Antibody Fv variants against glycine cleavage system H protein

The target is a bacterial glycine cleavage system H protein.

Target sequence: MAKELLVPDNLLYTREHEWVLLLQNGNARVGITDYAQHELGDIVHVEMPEVEKRLEKGDTAAEIESVKSVASVYAPVTGTVVACNESLDPADVNGNPYDKGWLFEMSCDTTDGLLNPTEYRGIIS

Starting Fv, numbered sequentially along each chain: VH: QVQLQETGGGLVQPGGSMKISCVTSGFTLSKYDMSWVRQSPGKGLEWVAEIFNFIFVDTTYYAPSVKGRFTVSRDDSQNMVYLQMNNLRAEDTGIYYCAQMERKHKNLAYWGQGTTVTVSS VL: DIVLTQTPLTLPVSPGQRATISCRASQSLKLLSTNVLNWYQQKPGQPPKLLVHAASKLESGVPARFSGSGSGTDFTLTIHPVEPEDFATYYCQQSREFPYTFGGGTKLEIK

Computed backbone of the complex, before any changes:
Amino acid sequence: MAKELLVPDNLLYTREHEWVLLLQNGNARVGITDYAQHELGDIVHVEMPEVEKRLEKGDTAAEIESVKSVASVYAPVTGTVVACNESLDPADVNGNPYDKGWLFEMSCDTTDGLLNPTEYRGIIS
Amino acid sequence: QVQLQETGGGLVQPGGSMKISCVTSGFTLSKYDMSWVRQSPGKGLEWVAEIFNFIFVDTTYYAPSVKGRFTVSRDDSQNMVYLQMNNLRAEDTGIYYCAQMERKHKNLAYWGQGTTVTVSS
Amino acid sequence: DIVLTQTPLTLPVSPGQRATISCRASQSLKLLSTNVLNWYQQKPGQPPKLLVHAASKLESGVPARFSGSGSGTDFTLTIHPVEPEDFATYYCQQSREFPYTFGGGTKLEIK
């Protein structure tokens, strides 16, 4: 049976397969989608951005290393890194990409250019 | 400056064995995946084997044409990559290149000059 | 295994003209947002030299007359204008999945 890839309705997305959760304090929590983890295979290491680093939208923020390859995680918005997931088990990026598998949080002035779930489903279909 | 140099090629009979080596310098070998690529006269290029960096200890991949006969290995402390070739066949004849696989961009940016392996009676 | 088919096998061209080399993959070479297709130049007696990665990204030091394009299964290397030093064999290569594979090569020859 083919695995059904999840695209939660409460998130925003990038064309580079990042998801964004807008937090109550206005910051953005960032991770990779279920589609991206599936394509990468087993993840063994995540190189986090430096806290307090300023990033422009599209800058490389983090890197994910899997058995198959290394993938860049791009900043989905312009802002400053405010926290990284210090308790991350890389396997949670595969098994729980939208919850335990979050990568970092950053400040967020605008979500211009981000995709809604319907638009993102269209990209991965 | 990245440098790769293959050694150990030569003449070998069908069914025989040979081990070729790649001496590396100018980069920290343990951080890179390394590949063997061969080229035969009249044929094109053929990727042969890959050994992953230090994070993925004992992870290797092989082309179907050599799987079960060839073994790639590395000694990062000596800056060496090896290819053990067993049960050699005439179609294994060619120039064998050692190349650095850049994992992020998945390309072979740096190549050695190659060593020639000839499998002939 | 992903098969890469290059056309033409031999491409006669005069210096100053445009050379167009095609590489067709048996399945998509897209991994996430990237087309994992590389182009190499090889001159006799030398190892291959990387020209283009990710289908279209020119390596440092490679002249601007080289360009790569395409997506998915259809890719093109273009040389314009062709210079005398460009007469060589060109290979496409995929790293999307193991086993990595090369195209059969296109020999660019003086017309």
């Amino acid at each position: 049976m083919a695995k059904e890839l999840l695209v939660p309705d409460n998130l925003l997305y990038t064309r580079e397969h990042e998801w964004v959760l807008l937090l109550q304090n206005g910051n953005a929590r960032v991770g990779i989608t279920d589609y991206a983890q599936h394509e990468l295979g087993d993840i063994v290491h995540v190189e986090m951005p430096e806290v307090e680093k300023r990033l422009e939208k599209g800058d490389t923020a983090a890197e994910i290393e899997s058995v198959k390859s290394v993938a860049s995680v791009y900043a989905p918005v312009t802002g400053t890194v405010v926290a990284c997931n210090e308790s991350l088990d890389p396997a949670d990026v595969n098994g729980n990409p939208y919850d335990k598998g979050w990568l970092f949080e950053m400040s967020c002035d605008t979500t211009d250019g981000l995709l809604n779930p319907t638009e993102y489903r269209g990209i991965i279909s | 400056q990245v440098q790769l140099q293959e050694t150990g090629g030569g003449l070998v009979q069908p069914g025989g064995s040979m081990k070729i080596s790649c001496v590396t310098s100018g980069f920290t070998l343990s951080k890179y995946d390394m590949s063997w690529v061969r080229q035969s006269p009249g044929k094109g290029l053929e990727w042969v084997a890959e050994i992953f960096n230090f994070i993925f200890v004992d992870t290797t991949y092989y082309a179907p044409s050599v799987k079960g006969r060839f073994t790639v290995s590395r000694d990062d402390s000596q800056n060496m990559v090896y290819l053990q070739m067993n049960n050699l066949r005439a179609e294994d004849t060619g120039i064998y290149y050692c190349a650095q696989m850049e994992r992020k961009h998945k390309n072979l940016a740096y190549w050695g000059q190659g060593t020639t392996v000839t499998v002939s009676s | 295994d992903i098969v890469l088919t290059q056309t033409p096998l031999t491409l006669p061209v005069s210096p100053g003209q445009r050379a167009t080399i095609s590489c067709r993959a048996s399945q998509s070479l897209k991994l996430l947002s990237t087309n994992v297709l590389n182009w190499y130049q090889q001159k006799p007696g030398q190892p291959p030299k990387l020209l283009v990665h990710a289908a279209s990204k020119l390596e440092s030091g490679v002249p601007a007359r080289f360009s790569g394009s395409g997506s998915g299964t259809d890719f093109t290397l273009t040389i314009h204008p062709v210079e005398p030093e460009d007469f060589a064999t060109y290979y496409c290569q995929q790293s999307r999945e193991f086993p990595y594979t090369f195209g059969g090569g296109t020999k660019l020859e003086i017309k």

Nothing here rests on binding measurements; every structure and outcome is a computed prediction.

1. The first variant combines light-chain S33A in CDR-L1 with light-chain R96Q in CDR-L3. The starting Fv serves as the template, meaning the best design so far, and it has no reliable placement on the target, so neither old residue has assignable contacts. The variant scores below the template and is set aside. Its placement is also uncertain, and the effect of removing a hydroxyl cannot be separated from that of removing a positive charge.

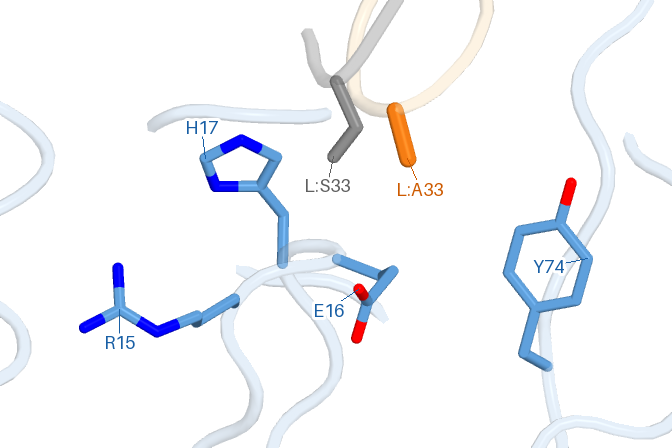
Light-chain S33A near target Arg15, Glu16, His17 and Tyr74, with the old side chain in gray, the new one in orange and target residues in blue. Dashes in these pictures mark polar contacts in a single prediction; only those that persist from model to model count as bonds in the text.

2. Heavy-chain K104Y puts an aromatic ring in place of a CDR-H3 lysine whose partners are still undefined. This variant is expected to be a weaker binder, so the lysine stays. The tyrosine has no dependable contacts either. Losing a positive charge may be unfavorable against this acidic target.

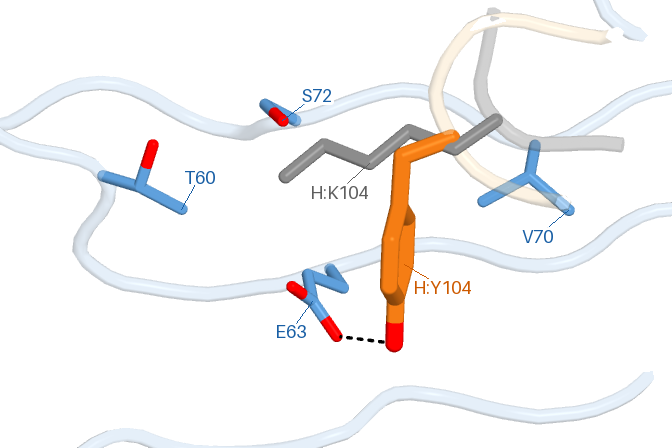
Heavy-chain K104Y with target Thr60, Glu63, Val70 and Ser72.

3. Heavy-chain F54Y adds a hydroxyl to a CDR-H2 phenylalanine with no established contacts. The variant scores about level with the template and is not adopted. Heavy-chain Tyr54 makes no consistent contact with the target, which may be why the hydroxyl matters little.

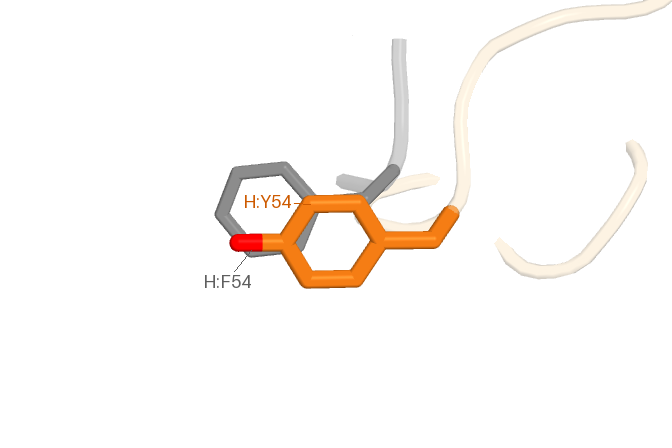
Heavy-chain F54Y, with no target residue near enough to draw.

4. Light-chain L31Y and R96Y introduce tyrosines into CDR-L1 and CDR-L3, replacing a leucine and an arginine that cannot yet be located against the target. The pair scores below the template and is dropped. No trustworthy binding geometry emerges to explain this. Like variant 1, it removes light-chain Arg96, which hints that the arginine is useful, although neither variant tests it alone.

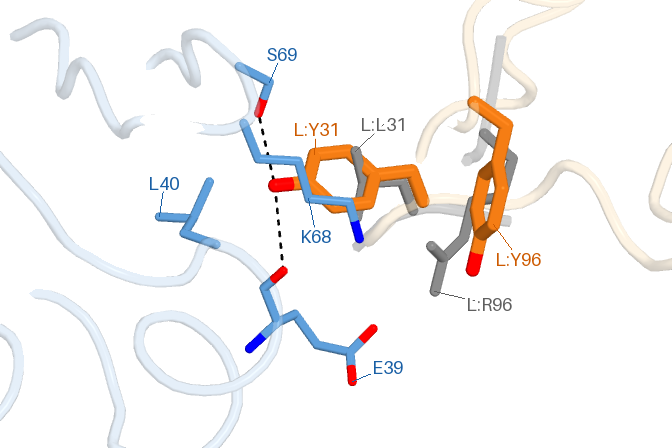
Light-chain L31Y and R96Y with target Glu39, Leu40, Lys68 and Ser69.

5. Heavy-chain R103L exchanges a CDR-H3 arginine, also without defined partners, for a branched hydrophobic residue. A weaker binder is predicted, and the template stands. The complex remains too uncertain to interpret, but leucine lacks both the charge and the side-chain hydrogen-bond donors of arginine, and either loss could matter.

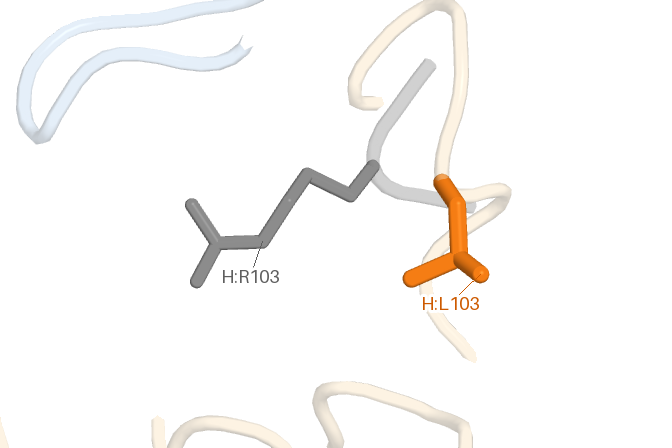
Heavy-chain R103L, with the old binder overlaid on the new pose and no target residue close enough to draw.

6. Heavy-chain R103M replaces the same arginine with methionine, which is long and flexible but uncharged. It scores below the template and is discarded. Again there are no reliable contacts to read. Taken with the leucine result, this suggests that the position needs a polar or charged tip as well as reach.

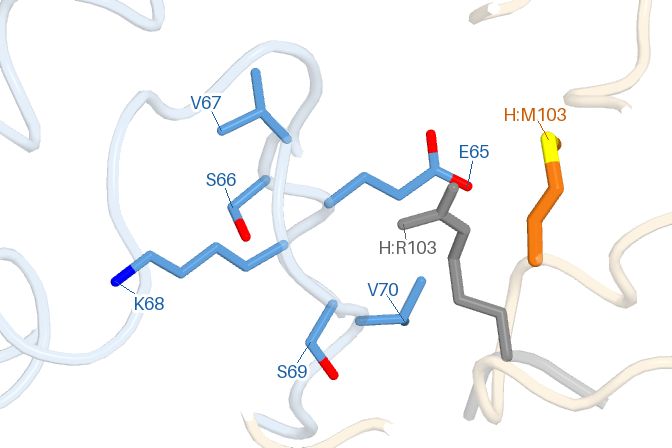
Heavy-chain R103M beside the target stretch from Glu65 to Val70.

7. Light-chain S33I replaces the small CDR-L1 serine, whose contacts are undetermined, with a larger hydrophobic residue. The variant is expected to be a stronger binder and becomes the template. The Fv now has a well-defined placement, with light-chain Ile33 resting against target Glu16 in a loop and Tyr74 in a strand. Isoleucine probably supplies enough nonpolar surface to cover the ring and the glutamate's methylene groups, which serine or alanine would struggle to do.

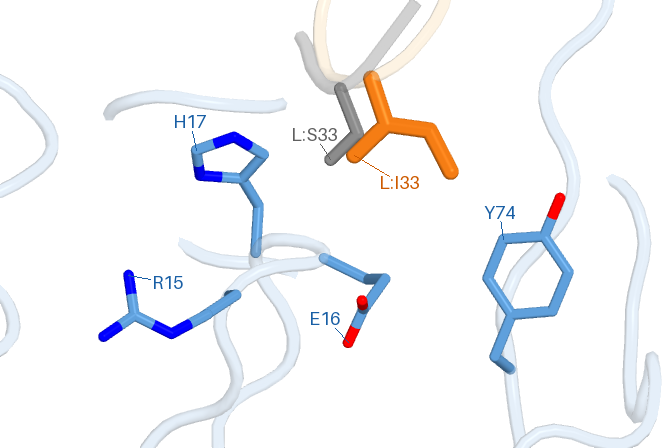
Light-chain S33I with target Arg15, Glu16, His17 and Tyr74.

8. Heavy-chain R103K is paired with light-chain L31F. In the template, the arginine donates hydrogen bonds to the backbone of target Ser66 and Val67 and lies against Val70, while the leucine touches target Glu39. The variant scores above the template, and both mutations are carried forward. Heavy-chain Lys103 keeps the arginine's contacts and adds target Ser69, while light-chain Phe31 spans target Glu39, Leu40 and Ser69. Elsewhere, heavy-chain Lys106 loses its hydrogen bond to the target Lys68 backbone, and light-chain Leu32 leaves target Tyr35. Lysine retains the charged donor that leucine and methionine lacked, and the ring plausibly fills more space between helix and strand, but the credit cannot be divided.

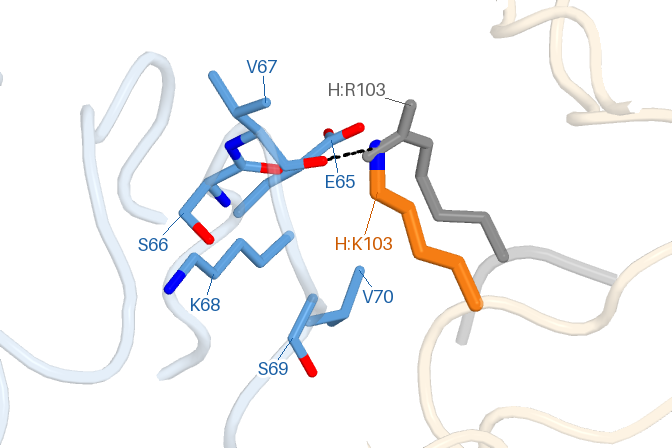
Heavy-chain R103K with target Glu65, Ser66, Val67, Lys68, Ser69 and Val70.

9. Light-chain F31I substitutes isoleucine for the ring that contacts target Glu39, Leu40 and Ser69. This variant is expected to be a far weaker binder, so phenylalanine remains. The Fv can no longer be placed with confidence. Hydrophobicity alone seems insufficient here: a shorter side chain branched near the backbone probably cannot reproduce the ring's broad, flat contact.

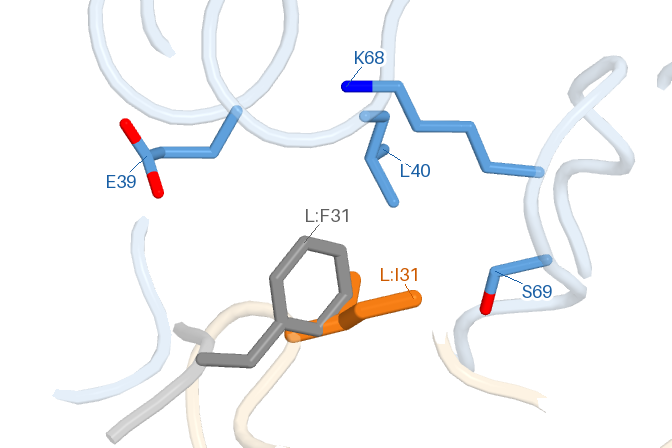
Light-chain F31I with target Glu39, Leu40, Lys68 and Ser69.

10. Heavy-chain F56W enlarges a CDR-H2 ring that sits against target Val44, Ser66 and Val67. Predicted binding is essentially unchanged, and the template is retained. Tryptophan keeps those contacts and reaches target Asp42, while light-chain Phe31 picks up target Lys68. There appears to be room for a larger ring, but the added contacts bring no evident benefit.

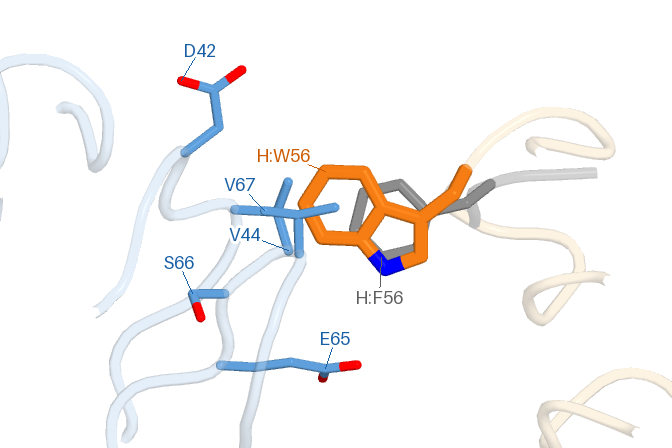
Heavy-chain F56W with target Asp42, Val44, Glu65, Ser66 and Val67.

11. Heavy-chain I55L moves the branch point of a CDR-H2 side chain that only grazes target Val44 and Glu65. The variant scores above the template and replaces it. Leucine settles against both strand residues, and neighboring heavy-chain Phe56 also reaches target Glu65. Heavy-chain Lys103 gains a salt bridge to that glutamate, and heavy-chain Lys106 recovers its hydrogen bond to the target Lys68 backbone. Since leucine and isoleucine are isomers, the likely cause is a better shape that lets the surrounding loops seat more closely.

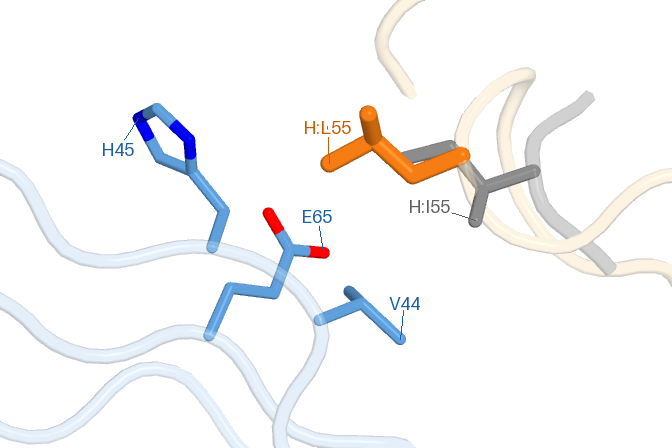
Heavy-chain I55L with target Val44, His45 and Glu65.

12. Heavy-chain F52L trims a CDR-H2 aromatic residue that touches target Val67. The result is expected to be a stronger binder and is taken as the new template. Leucine touches the same valine, while heavy-chain Leu55 loses its contact with target Glu65, so the contacts do not explain the gain. A smaller side chain may simply fit more easily against this target loop.

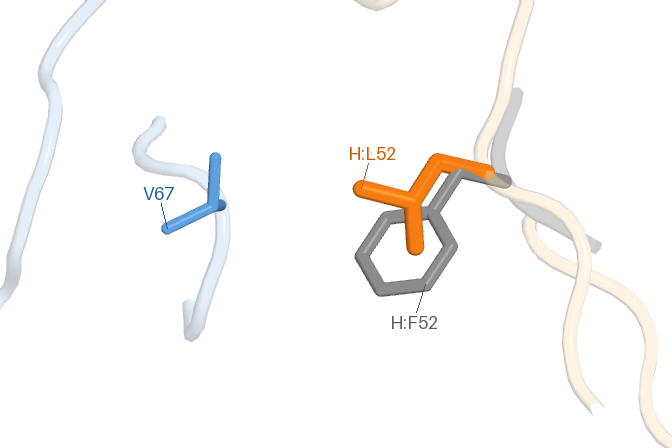
Heavy-chain F52L beside target Val67.

13. Heavy-chain M101F in CDR-H3 comes together with light-chain K30L in CDR-L1. The methionine has no persistent target contact, and the lysine only brushes target Glu39. The pair scores above the template, and both are kept. Neither new residue engages the target steadily, leaving the result without a direct explanation. An effect on loop shape is possible, but it cannot be assigned to either mutation.

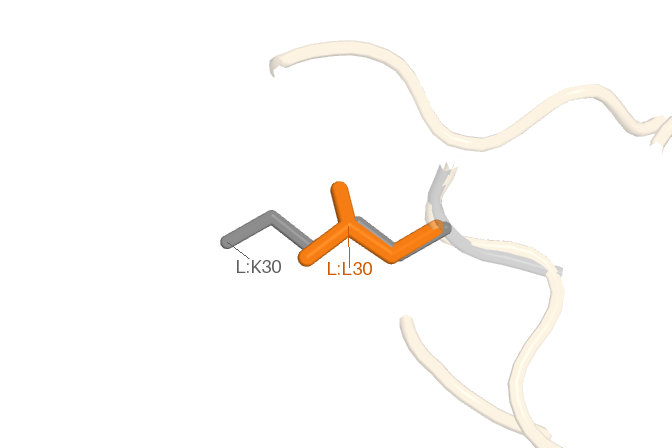
Light-chain K30L, with no target residue within drawing range.

14. Heavy-chain F56Y adds a hydroxyl to the ring now lying against target Val44, Glu65, Ser66 and Val67. The variant scores below the template and is not kept. Tyrosine forms hydrogen bonds to the backbone of target Ser66 and Val67 but loses contact with Glu65. Heavy-chain Lys103 gains packing and a backbone hydrogen bond at target Val67, and heavy-chain Asp33 is no longer close to the like charge of target Glu65. These mostly favorable-looking changes do not account for the outcome. Since the larger tryptophan is tolerated, the cost of stripping water from the hydroxyl is a more plausible reason than bulk.

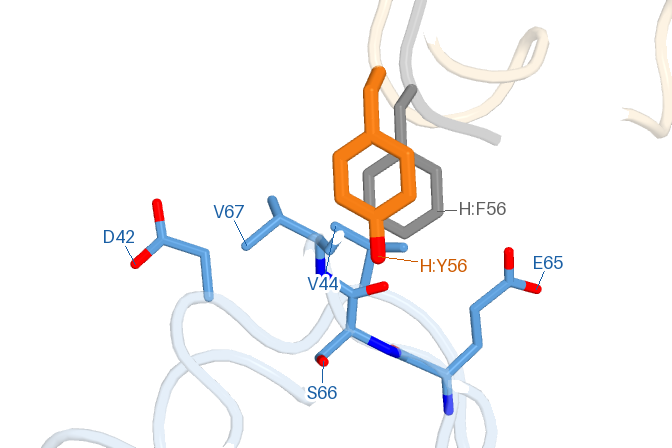
Heavy-chain F56Y with target Asp42, Val44, Glu65, Ser66 and Val67.

The best design overall is variant 13, which has a confidently modelled interface and is expected to be a far stronger binder than the starting Fv. It carries heavy-chain F52L, I55L, M101F and R103K, and light-chain K30L, L31F and S33I.

Final sequence: VH: QVQLQETGGGLVQPGGSMKISCVTSGFTLSKYDMSWVRQSPGKGLEWVAEILNFLFVDTTYYAPSVKGRFTVSRDDSQNMVYLQMNNLRAEDTGIYYCAQFEKKHKNLAYWGQGTTVTVSS VL: DIVLTQTPLTLPVSPGQRATISCRASQSLLFLITNVLNWYQQKPGQPPKLLVHAASKLESGVPARFSGSGSGTDFTLTIHPVEPEDFATYYCQQSREFPYTFGGGTKLEIK

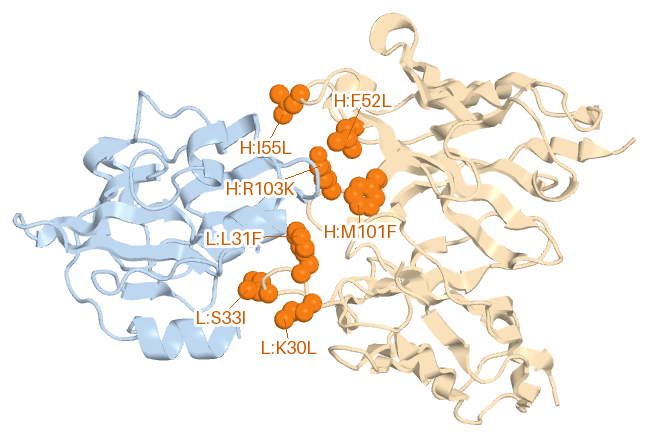
The whole final complex, with the target in pale blue, the binder in pale orange and side chains that differ from the start as orange spheres.

The predictions favor a binder that meets the target's Glu63 to Val70 stretch with positively charged hydrogen-bond donors. Heavy-chain Lys103 pairs with target Glu65, bonds to the Ser66 backbone and makes a main-chain hydrogen bond with Val70. Heavy-chain Lys104 pairs with target Glu63, and heavy-chain Lys106 reaches the target Lys68 backbone. Heavy-chain Asn53 adds a hydrogen bond to target Glu65, while light-chain Arg96 forms a salt bridge with target Glu39 despite lying near Lys68.

Around this polar center, the predictions favor hydrophobic residues of particular shapes. On the heavy chain, these are leucines at 52 and 55 and phenylalanine at 56, together covering target Val44 and Val67, with tryptophan an equal alternative at 56. On the light chain, they are phenylalanine at 31 and leucine at 32 against the target helix bearing Glu39 and Leu40, and isoleucine at 33 against target Glu16.

The computed results argue most strongly against isoleucine at light-chain 31. They also disfavor nonpolar residues at heavy-chain 103, tyrosine at heavy-chain 56 or 104 and, less certainly, the loss of light-chain Arg96.